User: What surface does this minibinder cover on the bacterial recombination-associated protein RdgC?

Target: MDLSLVERENVLLGQDFLTWLWFKTDSETVLFSLADKRTFSLQMEQRVSVQGGEGEGLETATVSSPRGELTEAKTGLRTGKKVNKAQLLFTMDQDQWLVQVNAADFGLSGLKTPKISTKDDEGEDTDGKFLEKLFLLERCLEMFDIVFAQFLGLRMSKDWAAETARVKRWIND

Starting binder: DVKEEIEEEIEILEEKLERVAEELPNAKGKKAYILFFEFMKILRRIELLKAFLESGVNSEEFDVKFPEAKKALRKIMKRINSR

In silico complex, binder last:
Amino acid sequence: MDLSLVERENVLLGQDFLTWLWFKTDSETVLFSLADKRTFSLQMEQRVSVQGGEGEGLETATVSSPRGELTEAKTGLRTGKKVNKAQLLFTMDQDQWLVQVNAADFGLSGLKTPKISTKDDEGEDTDGKFLEKLFLLERCLEMFDIVFAQFLGLRMSKDWAAETARVKRWIND
Amino acid sequence: DVKEEIEEEIEILEEKLERVAEELPNAKGKKAYILFFEFMKILRRIELLKAFLESGVNSEEFDVKFPEAKKALRKIMKRINSR
Repeated sequence: MDLSLVERENVLLGQDFLTWLWFKTDSETVLFSLADKRTFSLQMEQRVSVQGGEGEGLETATVSSPRGELTEAKTGLRTGKKVNKAQLLFTMDQDQWLVQVNAADFGLSGLKTPKISTKDDEGEDTDGKFLEKLFLLERCLEMFDIVFAQFLGLRMSKDWAAETARVKRWIND
Repeated sequence: DVKEEIEEEIEILEEKLERVAEELPNAKGKKAYILFFEFMKILRRIELLKAFLESGVNSEEFDVKFPEAKKALRKIMKRINSR
């Protein structure tokens, strides 16, 4: 298999994922479940970057992603651009994670976790702080992977054509 | 102690990553997407653990920059082929 072919499919897959995710989260809060049946919600926040074209014809537009008033962002989608970068807010109970996702490589950046609860005045409990922070970081990856796996399952199913039609209607509204 | 356990986990994950990378060139269709998803999951976790070891718990904003998938896969295949 040609590795360049895998990379090209990756960029398209990531753009399809973020565009689909914007569609899903624009109209209502979407809930997902962890393996232990705890739920989390996902919102697309603050900044969405849309991209179209290739090579020398590459065009990129960055817009804010407030709910309900995204006419300029949707204009990019209507011309065939897809979401290339997005900021995601994961919420579980009182805890929030913030992370930016890049479609090109599914790269995560600017990851913010909830604050750790381990006491500062007990210096010998350094392992507890370390393990708590690691747990919070791994939780973010787990939530992201659950959301992406759900998308991938849909993307590889016969239901994708119907979902694409719904996304297209949303883009043109 | 905890650091050493994390370093051992990284080694285990790197071995798993190599096995997935060896299978990817022969995969087609849905299988290729599934294997690529698994490759990215493992790679992302390895990079998170490495970045965490370097930055420690006191980092208020933790930033992990994952390598490009194509570049990472080529690097691993090059290593495998040089054995």

Model: It covers a largely hydrophobic helical face running from target Asp127 to Met156, along with the N-terminal helix and a strand and loop spanning Phe106 to Lys112. The binder's second helix lies along that face, and the following loop runs beside the strand. All structures and outcomes here are computed predictions, not measurements.

User: What do R44Y and P67K do in the first trial?

Model: The modelled interface deteriorates sharply, so the starting design remains the baseline. Binder Arg44, in the second helix, rests against target Leu141 and Phe144 and pairs with Asp145, while binder Pro67, in the third, makes no lasting contact. The variant cannot be placed reliably, leaving its contacts unknown and the cause unresolved.

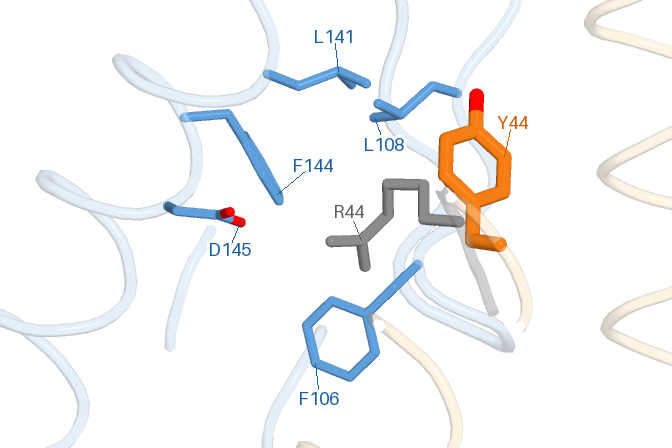
R44Y near target Leu141, Phe144 and Asp145, with the old side chain gray, the new one orange and target residues blue. Here and below, any dashes link polar atoms that lie close in one sampled model; the description keeps to bonds found in a majority of the models.

User: What about R45D with F52S?

Model: The modelled interface holds about level, and neither change is kept. In the second helix, Asp45 gives up arginine's salt bridge to target Glu138. Ser52 retains target Phe130 but loses Lys133, Leu134 and Leu137. Gains elsewhere, including a backbone hydrogen bond from binder Phe62 to target Gly110, may compensate.

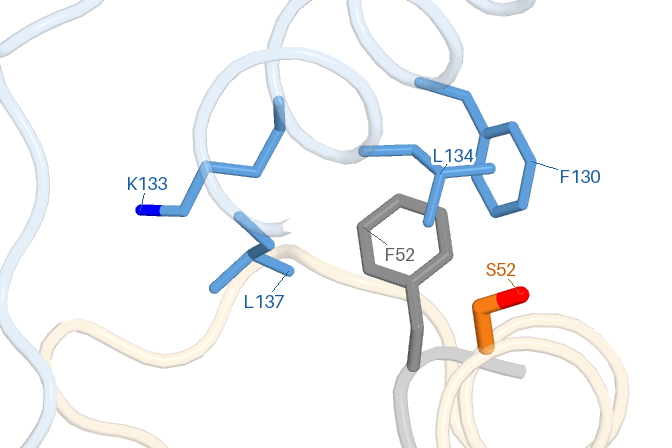
F52S beside target Phe130, Lys133, Leu134 and Leu137.

User: And K41N with L49M?

Model: This pair makes the modelled interface deteriorate, so the baseline stands. Binder Lys41 lies against target Asp145, which the shorter asparagine hardly reaches. Binder Leu49 meets target Leu134, whereas methionine only grazes Glu138. Either loss could loosen the second helix's fit.

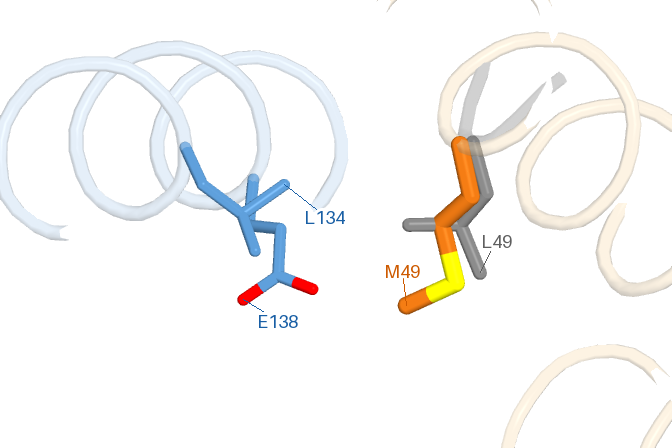
L49M near target Leu134 and Glu138.

User: How do V57P and F62Y fare?

Model: The modelled interface improves, and both loop changes enter the baseline. Pro57 keeps valine's contacts with target Lys129 and Phe130 and adds Lys133. Tyr62 also reaches Lys133, retains target Leu137 and the backbone hydrogen bond to Leu111, and adds another to Gly110. Nearby, binder Val64 bonds backbone to backbone with target Leu108, and binder Glu61 forms a salt bridge with target Lys112. The loop seems better aligned with the strand, though neither change can be credited alone.

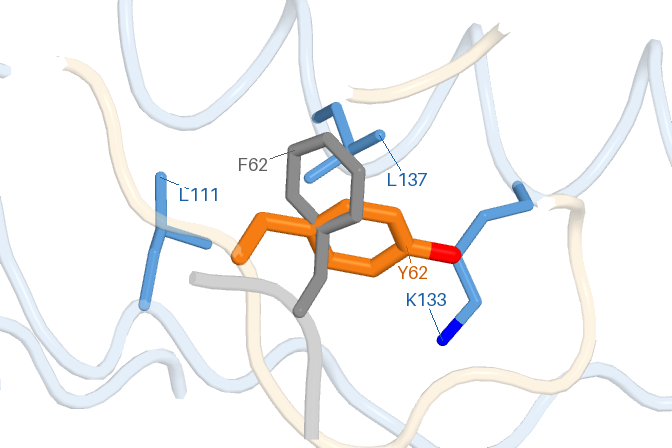
F62Y beside target Leu111, Lys133 and Leu137.

User: What happens with Y62V and L73W?

Model: The modelled interface deteriorates, and both are dropped. The smaller Val62 keeps target Leu111 and Leu137 but loses Lys133 and the Gly110 bond, suggesting that tyrosine helps seat the loop. In the third helix, Trp73 leans on target Leu3, which leucine only brushes.

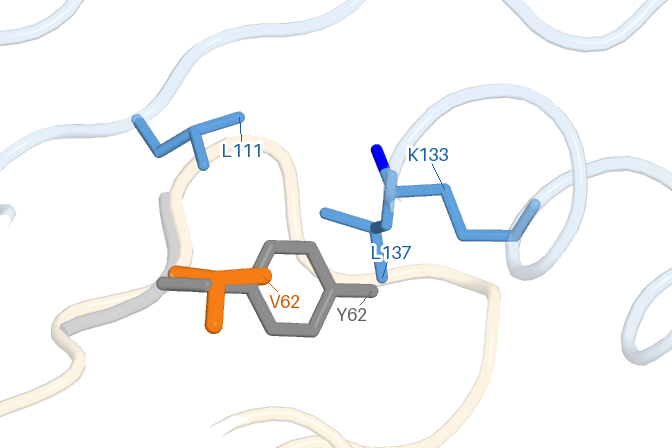
Y62V next to target Leu111, Lys133 and Leu137.

User: And the trial of R44M with E61I?

Model: Again the modelled interface deteriorates, leaving the baseline in place. Met44 preserves arginine's contacts with target Leu108, Leu141 and Phe144 but cannot form its salt bridge to Asp145. In the loop, Ile61 loses the bridge to target Lys112, and binder Tyr62 loses its bond to target Gly110. Any of these polar losses may contribute.

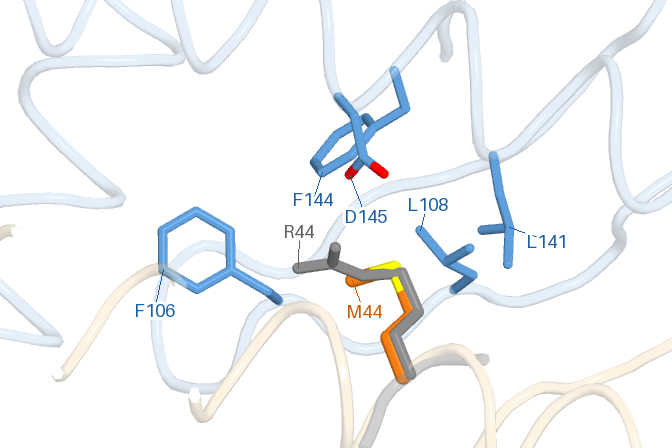
R44M among target Leu108, Leu141, Phe144 and Asp145.

User: What do R44H and F52Y do?

Model: Together they improve the modelled interface and join the baseline. His44 keeps the same hydrophobic neighbors but trades the Asp145 bridge for a hydrogen bond to the backbone of target Phe106. Tyr52 retains phenylalanine's contacts with target Phe130, Lys133, Leu134 and Leu137, and its hydroxyl bonds to the Phe130 backbone. Combining ring packing with a hydrogen bond plausibly helps, but the two contributions are not separated.

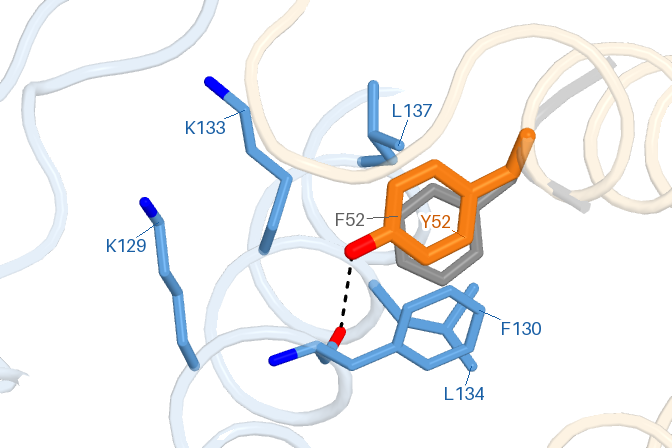
F52Y among target Phe130, Lys133, Leu134 and Leu137.

User: How about F36Q and H44Y?

Model: The modelled interface deteriorates greatly, and neither is kept. In the baseline's second helix, Phe36 sits against target Leu13 and Phe106, whereas polar glutamine merely skims Val6 and Asn10. Tyr44 keeps the Phe106 bond but loses target Phe144, and binder Met40 loses Phe144 and Phe148. Both trials with Tyr44 fare very poorly, so it may be too bulky, although each includes another change.

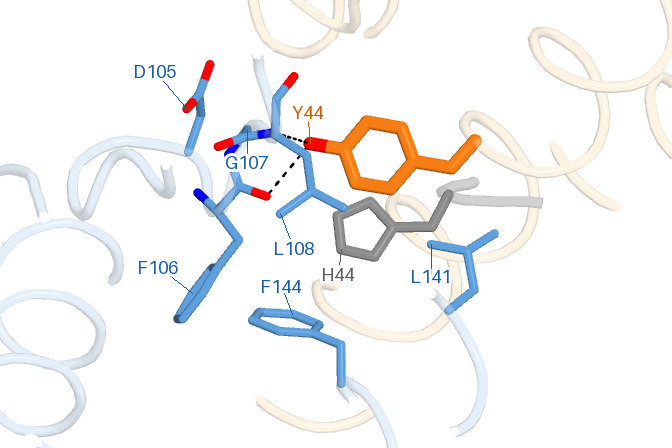
H44Y near target Phe106, Leu108, Leu141 and Phe144.

User: What comes of K3P with L49Y?

Model: The modelled interface is essentially unchanged, so the baseline stays. Pro3, in the first helix, loses lysine's contact with target Phe130. Tyr49 engages target Leu134 and Glu138 more fully than leucine and hydrogen-bonds to Glu138, while binder Arg45 switches its salt bridge from Glu138 to target Asp145. Gains and losses may cancel.

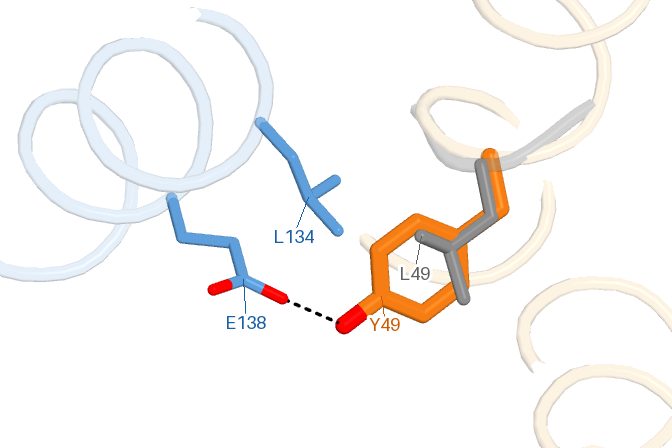
L49Y beside target Leu134 and Glu138.

User: And F66Y with R74E?

Model: The modelled interface stays about even, and neither carries forward. Loop residue Phe66 lies on target Asp105, Phe106 and Gly107, while tyrosine only grazes the first two. In the third helix, Glu74 loses arginine's salt bridge to target Glu7. The contacts do not explain why this costs so little.

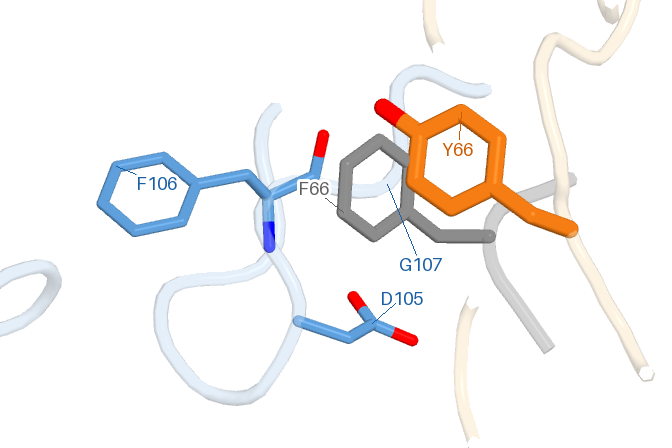
F66Y alongside target Asp105, Phe106 and Gly107.

User: What about F36Y and E60Y?

Model: They make the modelled interface deteriorate and are discarded. Tyr36 leaves target Leu13 and Phe106 for Val6 and Asn10, perhaps because its hydroxyl suits the nonpolar site poorly. In the loop, Tyr60 hydrogen-bonds to target Lys112, which glutamate scarcely reaches.

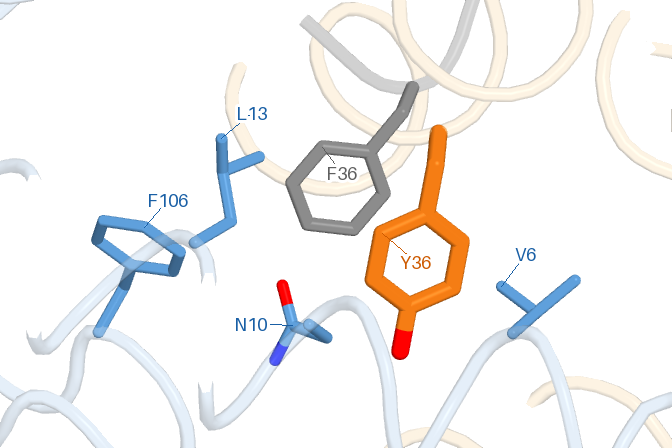
F36Y among target Val6, Asn10, Leu13 and Phe106.

User: How does E23Q with F37R turn out?

Model: The modelled interface holds steady, and the baseline is retained. Binder position 23, in the first helix, has no stable contact either way. In the second helix, Arg37 keeps target Ala149 and Leu152 and forms a salt bridge with Asp145, possibly offsetting the loss of phenylalanine's contact with Phe148.

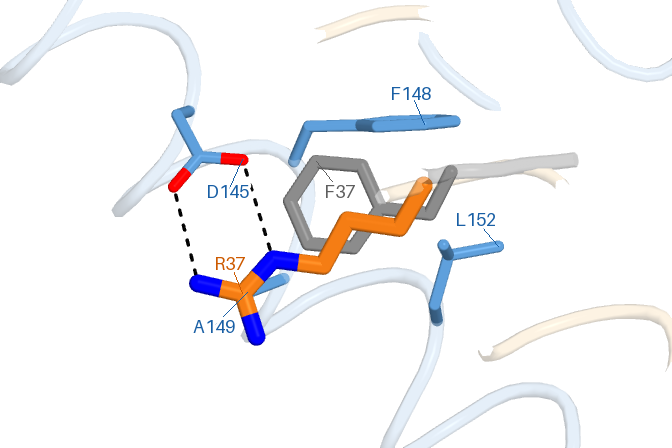
F37R near target Asp145, Phe148, Ala149 and Leu152.

User: And F36M with K41M?

Model: Here the modelled interface deteriorates, so both are left behind. Met36 contacts target Asn10 instead of Leu13 and Phe106, while Met41 meets target Asp145 as lysine does. Losing the ring is a plausible cause, since every replacement of binder Phe36 leaves that site, but none is tested alone.

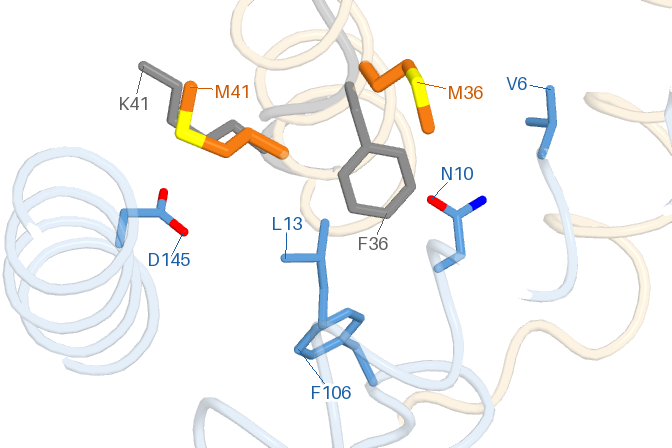
F36M and K41M with target Asn10, Leu13, Phe106 and Asp145.

User: What do Y33W and F37R do?

Model: They leave the modelled interface much the same and are not adopted. Trp33, in the second helix, covers target Leu13, Leu152 and Met156 just as tyrosine does, suggesting that either ring fits. Arg37 again exchanges target Phe148 for a salt bridge to Asp145.

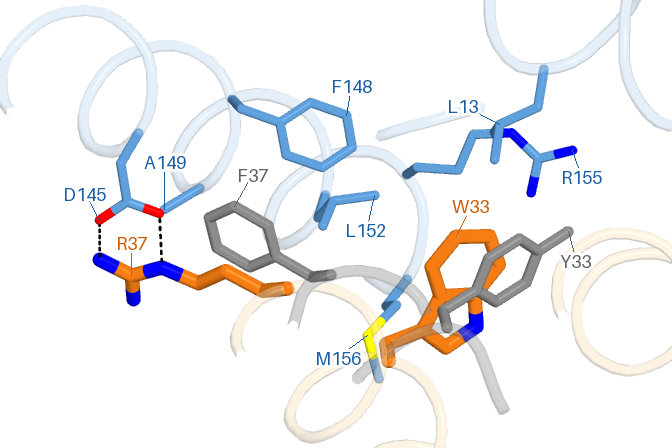
Y33W and F37R with target Leu13, Asp145, Phe148, Leu152 and Met156.

User: And K3P with F37R?

Model: The modelled interface neither improves nor deteriorates appreciably, so the baseline stands. Pro3 gives up target Phe130, and Arg37 makes the same exchange as before. Each change appears tolerated in every pairing tried.

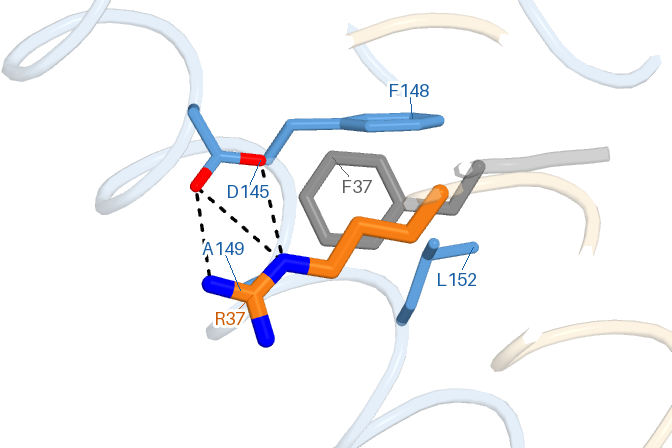
F37R beside target Asp145, Phe148, Ala149 and Leu152.

User: Which design is best overall?

Model: The baseline carrying R44H, F52Y, V57P and F62Y. Its modelled interface improves greatly on the start and is predicted with confidence.

Final binder: DVKEEIEEEIEILEEKLERVAEELPNAKGKKAYILFFEFMKILHRIELLKAYLESGPNSEEYDVKFPEAKKALRKIMKRINSR

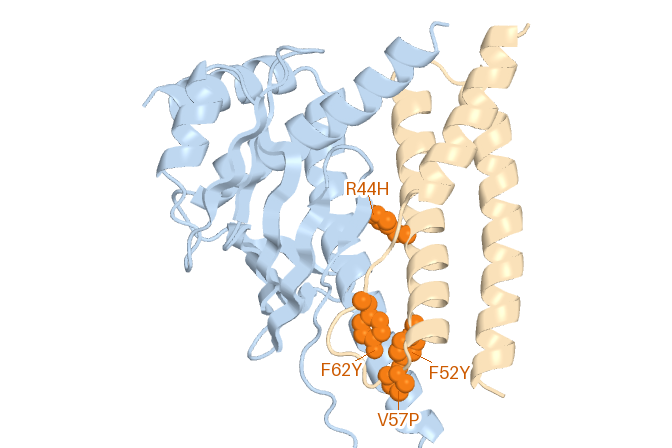
The final complex, with the target pale blue, the binder pale orange and the side chains of R44H, F52Y, V57P and F62Y as orange spheres.

User: What does this target want from a binder?

Model: The predictions favor a second helix with a hydrophobic face: an aromatic ring at binder position 33, Phe36 against target Leu13 and Phe106, and binder Met40 and Leu48 along the helical surface. They also favor rings that both pack and hydrogen-bond to the target backbone, namely compact histidine at binder position 44 and tyrosine at 52. In the binder's loop, they favor Pro57, an acidic residue at 61 facing target Lys112, and Tyr62 and Val64 pairing with the target backbone.

Binder positions 3, 37, 66 and 74 appear more permissive. The predictions argue against tyrosine at 44, replacing Phe36, shrinking Tyr62, or making 44 and 61 both nonpolar. Because all changes come in pairs, these single-position preferences remain inferences.